# Reading a nanobody interface on a DUF4259 protein

A histidine on a helix, with leucines nearby and acidic side chains around them, marks this site on a DUF4259 domain-containing protein from Actinomycetes. The binder is a 115-residue nanobody that reaches the site with its loops CDR1, CDR2 and CDR3. All structures and binding outcomes here come from computational prediction, not measurement.

Target sequence: MDKWNTGPFDNEEAAELLDDIKEGAVPLKELLPTKGHRYLESDHGALVVAMAHLAGGNLPEGISDDQVAELQTPEAKDLLRQSLEAVLADGTVSGLYTEWQQEGEAKLHEWKAKSHIDLA

Starting nanobody: QLQLVESGGGLVQAGGSMRLSCAASRNVFAGRRGWHRQAPGKQRELVAKIFFRKTNYADSVKGRFTISRDNTKNTVYLQMNSLKVEDTAVYYCAAYTFKDVQLYWGQGTQVTVSS

Backbone model:
């Protein structure tokens, strides 16, 4: 996966999602996993982290609450909370976890800390 | 459920071109779409995948094959140029839907490249 830092938007998958949101081209509800106990591949995990931060109000430049309103409902937050927990759990359920673990424990812990968000 | 239907396969001479299509039974904006292939006696291998605008290719097809998608038609394409005899295989389209967290497969289409 093409990534350049440990933050929730520091990868190609998140960058593409943000571009699609700015264009109004994606129904965000269709990206919400309803069966979040399966193995999440690294690109899917990157989208989950990005969407969780959008849902929590961490909006990059050029993104407004109106554009991500579908992610900010209680139902969407509940799904994202569950999926984010899986992404950050371990490499048996998360390909993204495995990729960061391969870069070393320090990078893994930095990524987990930056990716965690409390969705209330 | 999601159904995938491949079309466009057949017989072609080496050096030729062919375009495969994979229509999905409903419009899903989510997901990674892809093409895999399986030659006789070999395991199925990834050929190309597309996620939003990002594409990835097997080394053996880079520069010759192009994956694209048309979301208005729920369809992905595989443009295959400069075909070689070793490209002969059954080609399967795949869709990984984020909502279901599940990989779906088509039934496959035969591509035969003759020398």
């Amino acid at each position: 996966m093409d990534k350049w830092n440990t933050g929730p938007f520091d990868n190609e998958e998140a960058a593409e999602l943000l571009d699609d949101i700015k264009e109004g081209a994606v129904p965000l509800k269709e990206l919400l996993p309803t069966k979040g106990h399966r193995y999440l591949e690294s690109d899917h995990g990157a989208l989950v982290v990005a969407m969780a931060h959008l849902a929590g109000g961490n909006l990059p430049e050029g993104i407004s609450d109106d554009q991500v309103a579908e992610l900010q409902t209680p139902e969407a937050k509940d799904l994202l909370r569950q999926s984010l927990e899986a992404v950050l759990a371990d490499g048996t359920v998360s390909g993204l976890y495995t990729e960061w673990q391969q870069e070393g424990e320090a990078k893994l812990h930095e990524w987990k800390a930056k990716s965690h968000i409390d969705l209330a | 459920q999601l159904q995938l239907v491949e079309s466009g396969g057949g017989l072609v001479q080496a050096g030729g071109s062919m375009r495969l299509s994979c229509a999905a039974s409903r419009n899903v904006f989510a997901g990674r779409r892809g093409w895999h292939r399986q030659a006789p006696g070999k395991q199925r291998e990834l050929v190309a995948k597309i996620f939003f605008r990002k594409t990835n290719y097997a080394d053996s097809v880079k520069g010759r094959f192009t994956i694209s998608r048309d979301n208005t038609k729920n369809t992905v394409y595989l443009q295959m140029n400069s075909l070689k005899v070793e490209d002969t295989a059954v080609y399967y389209c795949a869709a990984y839907t984020f909502k279901d967290v599940q990989l779906y497969w088509g039934q496959g289409t035969q591509v035969t490249v003759s020398s």

Numbering runs sequentially along each chain and follows no antibody scheme. Substitutions are always in the nanobody, and each mutant is compared with the current lead, the best design up to that point.

## CDR2 and the acidic helix

The first mutant is Phe52→Leu. In the starting design, this CDR2 phenylalanine lies against target Glu16, Leu17, Asp20, Leu31 and Leu47. Predicted binding improves after the substitution, and the mutant becomes the current lead. Leu52 touches only target Asp20, while the binder's Phe51 trades target Glu13 for Leu31. A smaller side chain may let the loop settle better, even though it touches less.

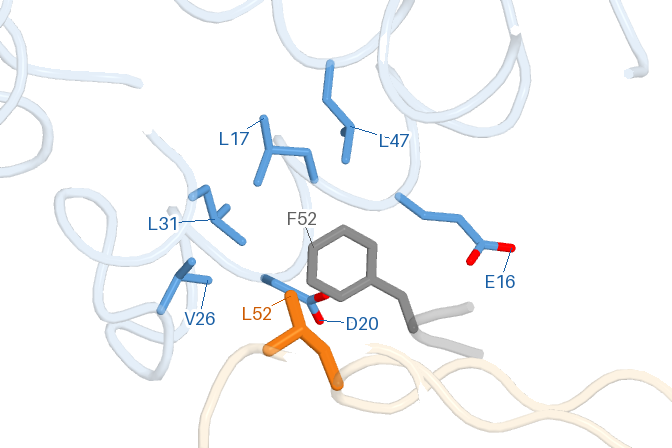
Phe52→Leu among target Glu16, Leu17, Asp20, Leu31 and Leu47, with the old side chain gray, the new one orange and target residues blue. Throughout, dashed lines are the polar contacts of just the one model drawn; some don't hold up in repeat predictions, and the text doesn't count them.

Leu52→Tyr + Tyr96→Asn changes that leucine on target Asp20 and a CDR3 tyrosine that both rests on and hydrogen-bonds to target His44. Following these substitutions, predicted binding is greatly reduced, and the lead stays. The mutant has no reliable placement on the target. Crowding at position 52 or loss of the ring at 96 could be responsible.

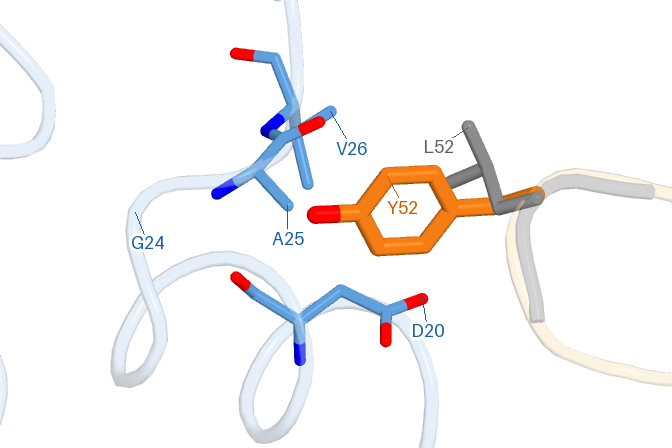
Leu52→Tyr, overlaid on the earlier design's pose, near target Asp20, Gly24, Ala25 and Val26.

## CDR3, the leucine patch and the adjoining loop

Phe98→Asn replaces a CDR3 ring that sits against target Leu31, His44 and Leu47. For predicted binding, the substitution is strongly detrimental, and it is dropped. No dependable bound arrangement emerges. A small polar amide is probably a poor cover for this largely hydrophobic patch.

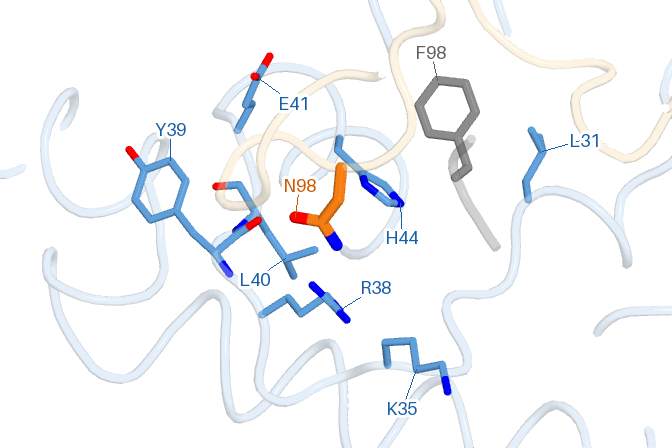
Phe98→Asn, overlaid on the earlier design's pose, with target Leu31, Leu40, Glu41 and His44.

Lys99→Thr + Val101→Asp alters the stretch facing a target loop. Lys99 makes a backbone-to-backbone hydrogen bond with target Thr34, and Val101 leans on target Pro33, Lys35, Arg38 and Leu40. Relative to the current lead, computed affinity decreases, so neither is kept. Thr99 touches target Glu30 instead, Asp101 only grazes target Thr34, and the binder's Tyr96 loses its hydrogen bond to target His44. Either substitution might unseat CDR3.

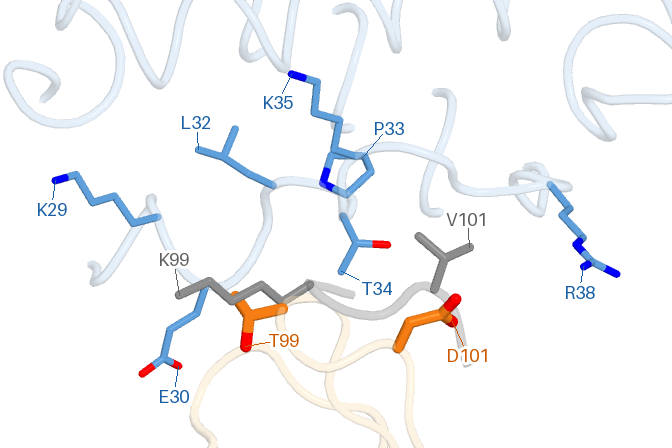
Lys99→Thr + Val101→Asp beside target Glu30, Pro33, Thr34, Lys35 and Arg38.

Lys99→Tyr changes only the lysine paired with target Thr34. Modelled binding deteriorates sharply, and the lead is unchanged. Yet Tyr99 keeps the same contacts, and the only loss is between binder Val101 and target Arg38. The contacts do not explain so large a drop.

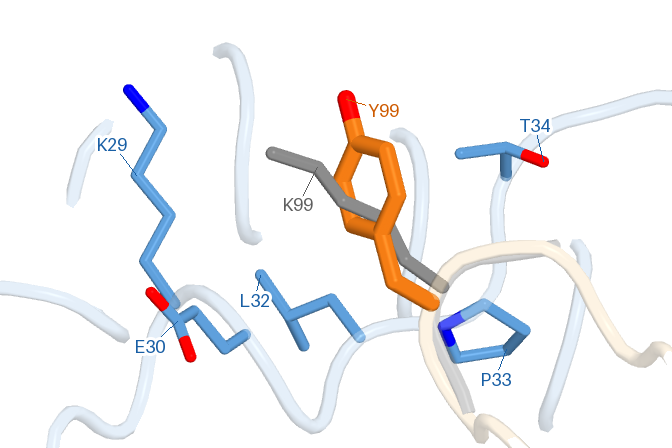
Lys99→Tyr beside target Glu30, Pro33 and Thr34.

## The polar rim and the aromatic centre

Arg53→Lys + Phe98→Met replaces a CDR2 arginine salt-bridged to target Asp20 and Glu23, along with the ring on the leucine patch. Following this pair, predicted binding is much reduced, and both are discarded. The nanobody cannot be placed with confidence. Charge and hydrophobicity are conserved, so shape or hydrogen-bonding geometry probably matters at one or both positions.

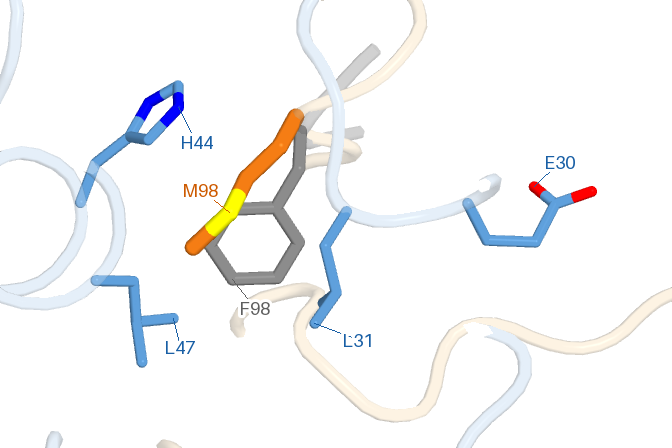
Phe98→Met among target Glu30, Leu31, His44 and Leu47.

Asn56→His + Leu103→Trp changes a CDR2 residue and a CDR3 residue, neither in steady contact with the target. For predicted binding, the pair is highly beneficial, and this mutant becomes the current lead. His56 hydrogen-bonds to target Glu16, Trp103 to target Glu41, and the binder's Arg32 gains a salt bridge to target Glu13. Both new rings carry NH donors suited to carboxylates and may anchor the acidic rim, though their shares cannot be separated.

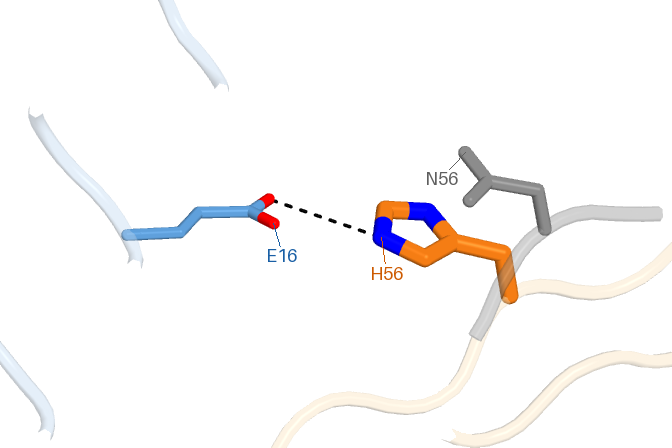
Asn56→His next to target Glu16.

Tyr96→Phe + Phe98→Tyr removes a hydroxyl from the ring bonded to target His44 and adds one to the ring on the leucine patch. Expected affinity falls far below that of the current lead, which stays. Phe96 hardly reaches target His44, while Tyr98 keeps the contacts of phenylalanine. The lost hydrogen bond is a plausible cause, as is a polar group among leucines.

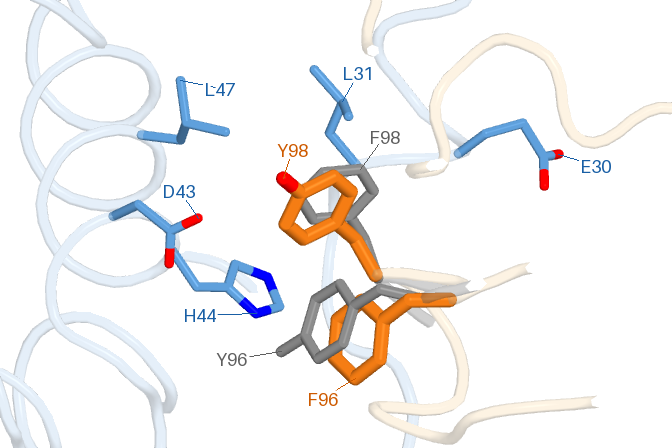
Tyr96→Phe + Phe98→Tyr with target Leu31, Asp43, His44 and Leu47.

In Arg32→Lys + Asp100→Tyr, the original CDR1 arginine forms a salt bridge with target Glu13, and the CDR3 aspartate bonds through its backbone to target Arg38. Predicted binding remains comparable, and the lead is retained. Lys32 pairs with target Glu41 and Asp43, while Tyr100 keeps the backbone bond and rests on target Lys35. This acidic surface seems to offer a positive charge alternative partners.

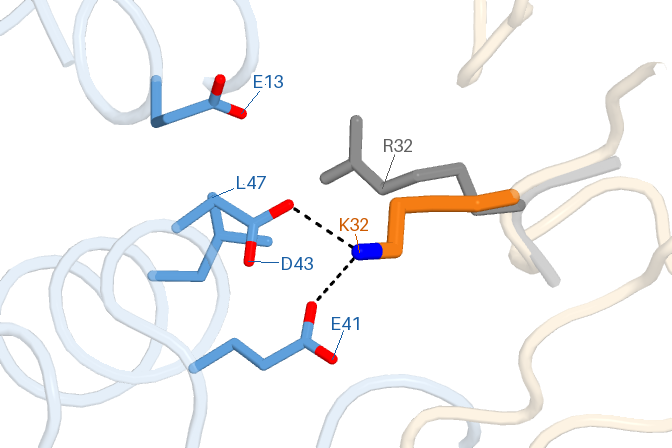
Arg32→Lys among target Glu13, Glu41, Asp43 and Leu47.

## The tip of CDR3

Phe98→Glu swaps the ring against target Leu31, His44 and Leu47 for a carboxylate. Following the substitution, computed binding is severely reduced, so phenylalanine stays. There is no trustworthy model of the complex. Stripping water from a charge to set it among leucines is likely to be costly.

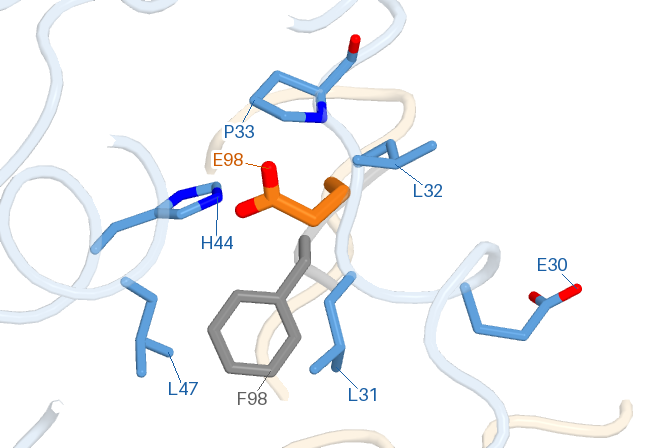
Phe98→Glu, overlaid on the earlier design's pose, with target Glu30, Leu31, His44 and Leu47.

Gly31→Ala + Asp100→Leu changes a CDR1 glycine with no lasting target contact and the aspartate whose backbone bonds to target Arg38. The pair is predicted to benefit binding, and it joins the current lead. Ala31 still makes no steady contact, Leu100 lies against target Lys35, and the binder's Arg53 and Lys54 gain salt bridges to target Glu23 and Asp20, respectively. Removing a negative charge near an acidic target may help, as may stiffening CDR1.

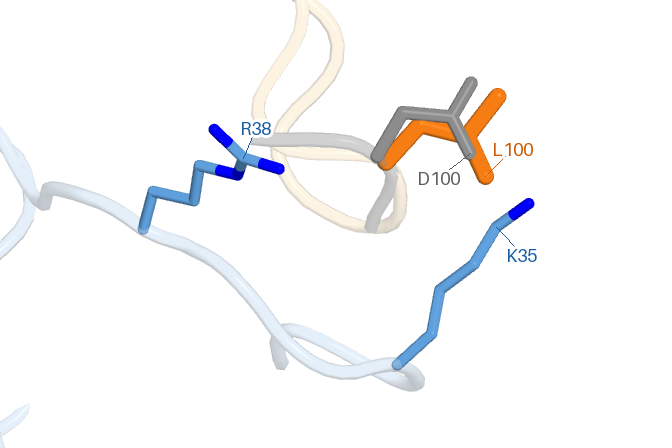
Asp100→Leu beside target Lys35 and Arg38.

Phe98→Ile puts a branched aliphatic side chain where the ring meets target Leu31, His44 and Leu47. Against the current lead, predicted affinity decreases steeply, and the mutant is set aside. Its position on the target is uncertain. Hydrophobicity alone appears insufficient here, perhaps because the patch needs the reach and flat face of a ring.

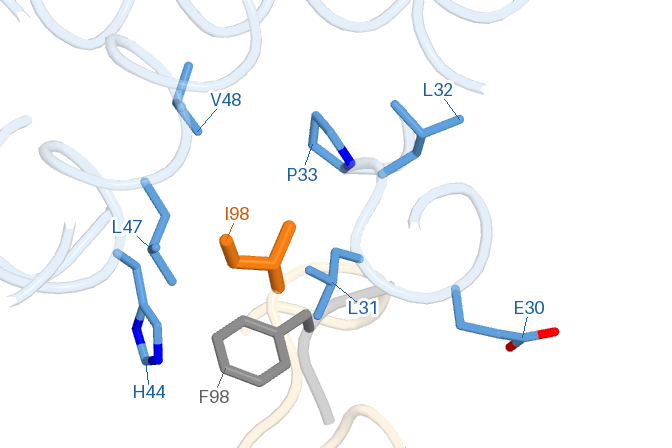
Phe98→Ile among target Leu31, Pro33, His44, Leu47 and Val48.

Lys99→His replaces a lysine that, in this lead, forms a salt bridge with target Glu30 and pairs with the backbone of target Thr34. Modelled binding remains comparable, and lysine is kept. His99 makes backbone hydrogen bonds with both target residues. The salt bridge therefore seems dispensable, although the tyrosine mutant shows that not every side chain is tolerated.

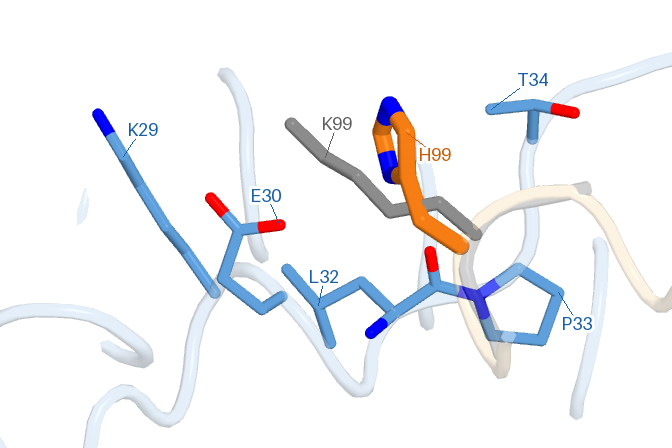
Lys99→His beside target Glu30, Pro33 and Thr34.

## CDR1 and CDR2 beside the leucine patch

Leu52→Ala shortens a side chain that now touches target Asp20 and Val26. Following the substitution, predicted binding is greatly reduced, and leucine stays. No well-defined complex results. Since leucine also outranks phenylalanine, this position probably prefers intermediate bulk, with alanine leaving a gap.

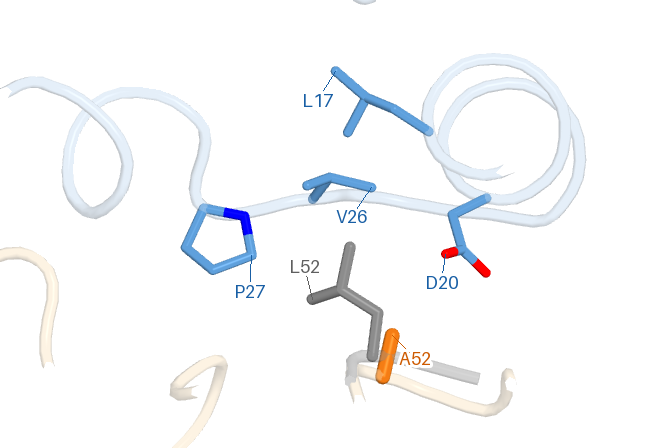
Leu52→Ala, overlaid on the earlier design's pose, with target Leu17, Asp20, Val26 and Pro27.

Ala30→Leu + Phe98→Tyr enlarges a CDR1 alanine resting on target Glu30 and adds a hydroxyl to the ring on the leucine patch. For computed binding, the pair is detrimental, and it is not carried forward. Leu30 additionally reaches target Pro27 and Tyr98 keeps the ring's contacts, but the binder's Phe51 leaves target Leu47. Added bulk at either position may displace neighbouring residues.

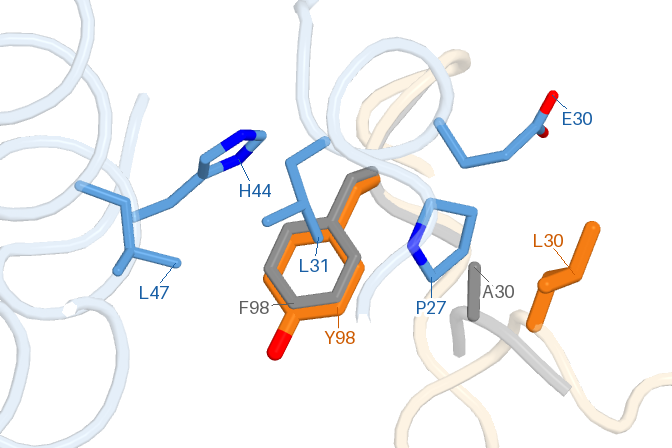
Ala30→Leu + Phe98→Tyr with target Pro27, Glu30, Leu31, His44 and Leu47.

Arg53→Lys + Phe98→Met recurs on the current lead, where Arg53 engages target Asp20, Glu23 and the Gly24 backbone, and Phe98 still covers the leucine patch. Expected affinity decreases greatly relative to the lead, which stands. Again no reliable placement emerges, suggesting that the intervening gains cannot compensate for this pair.

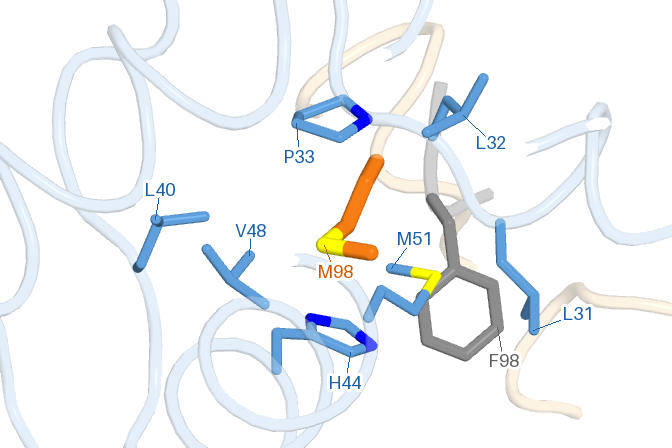
Phe98→Met among target Leu31, Pro33, Leu40, His44 and Val48.

## The whole interface

The best design carries Gly31→Ala + Phe52→Leu + Asn56→His + Asp100→Leu + Leu103→Trp. Its predicted binding is far better than that of the start, and its interface is modelled with confidence.

Final nanobody: QLQLVESGGGLVQAGGSMRLSCAASRNVFAARRGWHRQAPGKQRELVAKIFLRKTHYADSVKGRFTISRDNTKNTVYLQMNSLKVEDTAVYYCAAYTFKLVQWYWGQGTQVTVSS

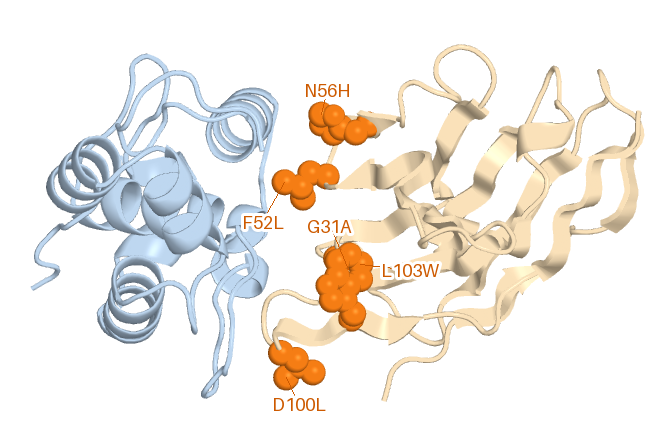
The final complex, with the target pale blue, the nanobody pale orange and side chains that differ from the start as orange spheres.

The predictions favor a closely fitted hydrophobic centre. The clearest evidence supports phenylalanine at binder position 98, against target Leu31, His44 and Leu47, and a medium-sized leucine at 52. Position 99 pairs with the backbone of target Thr34 and accepts lysine or histidine.

With less certainty, because they come from paired substitutions, the predictions also favor Tyr96 on target His44, Ala31 in CDR1, and nonpolar Leu100 and Val101 along the target loop. At the acidic rim they favor positive charges and hydrogen-bond donors, such as the binder's Arg53, His56 and Trp103.

They disfavor asparagine, glutamate or isoleucine at 98, alanine at 52 and tyrosine at 99. Even conservative swaps near the centre deserve caution, since every mutant lacking Phe98 ranks below its lead.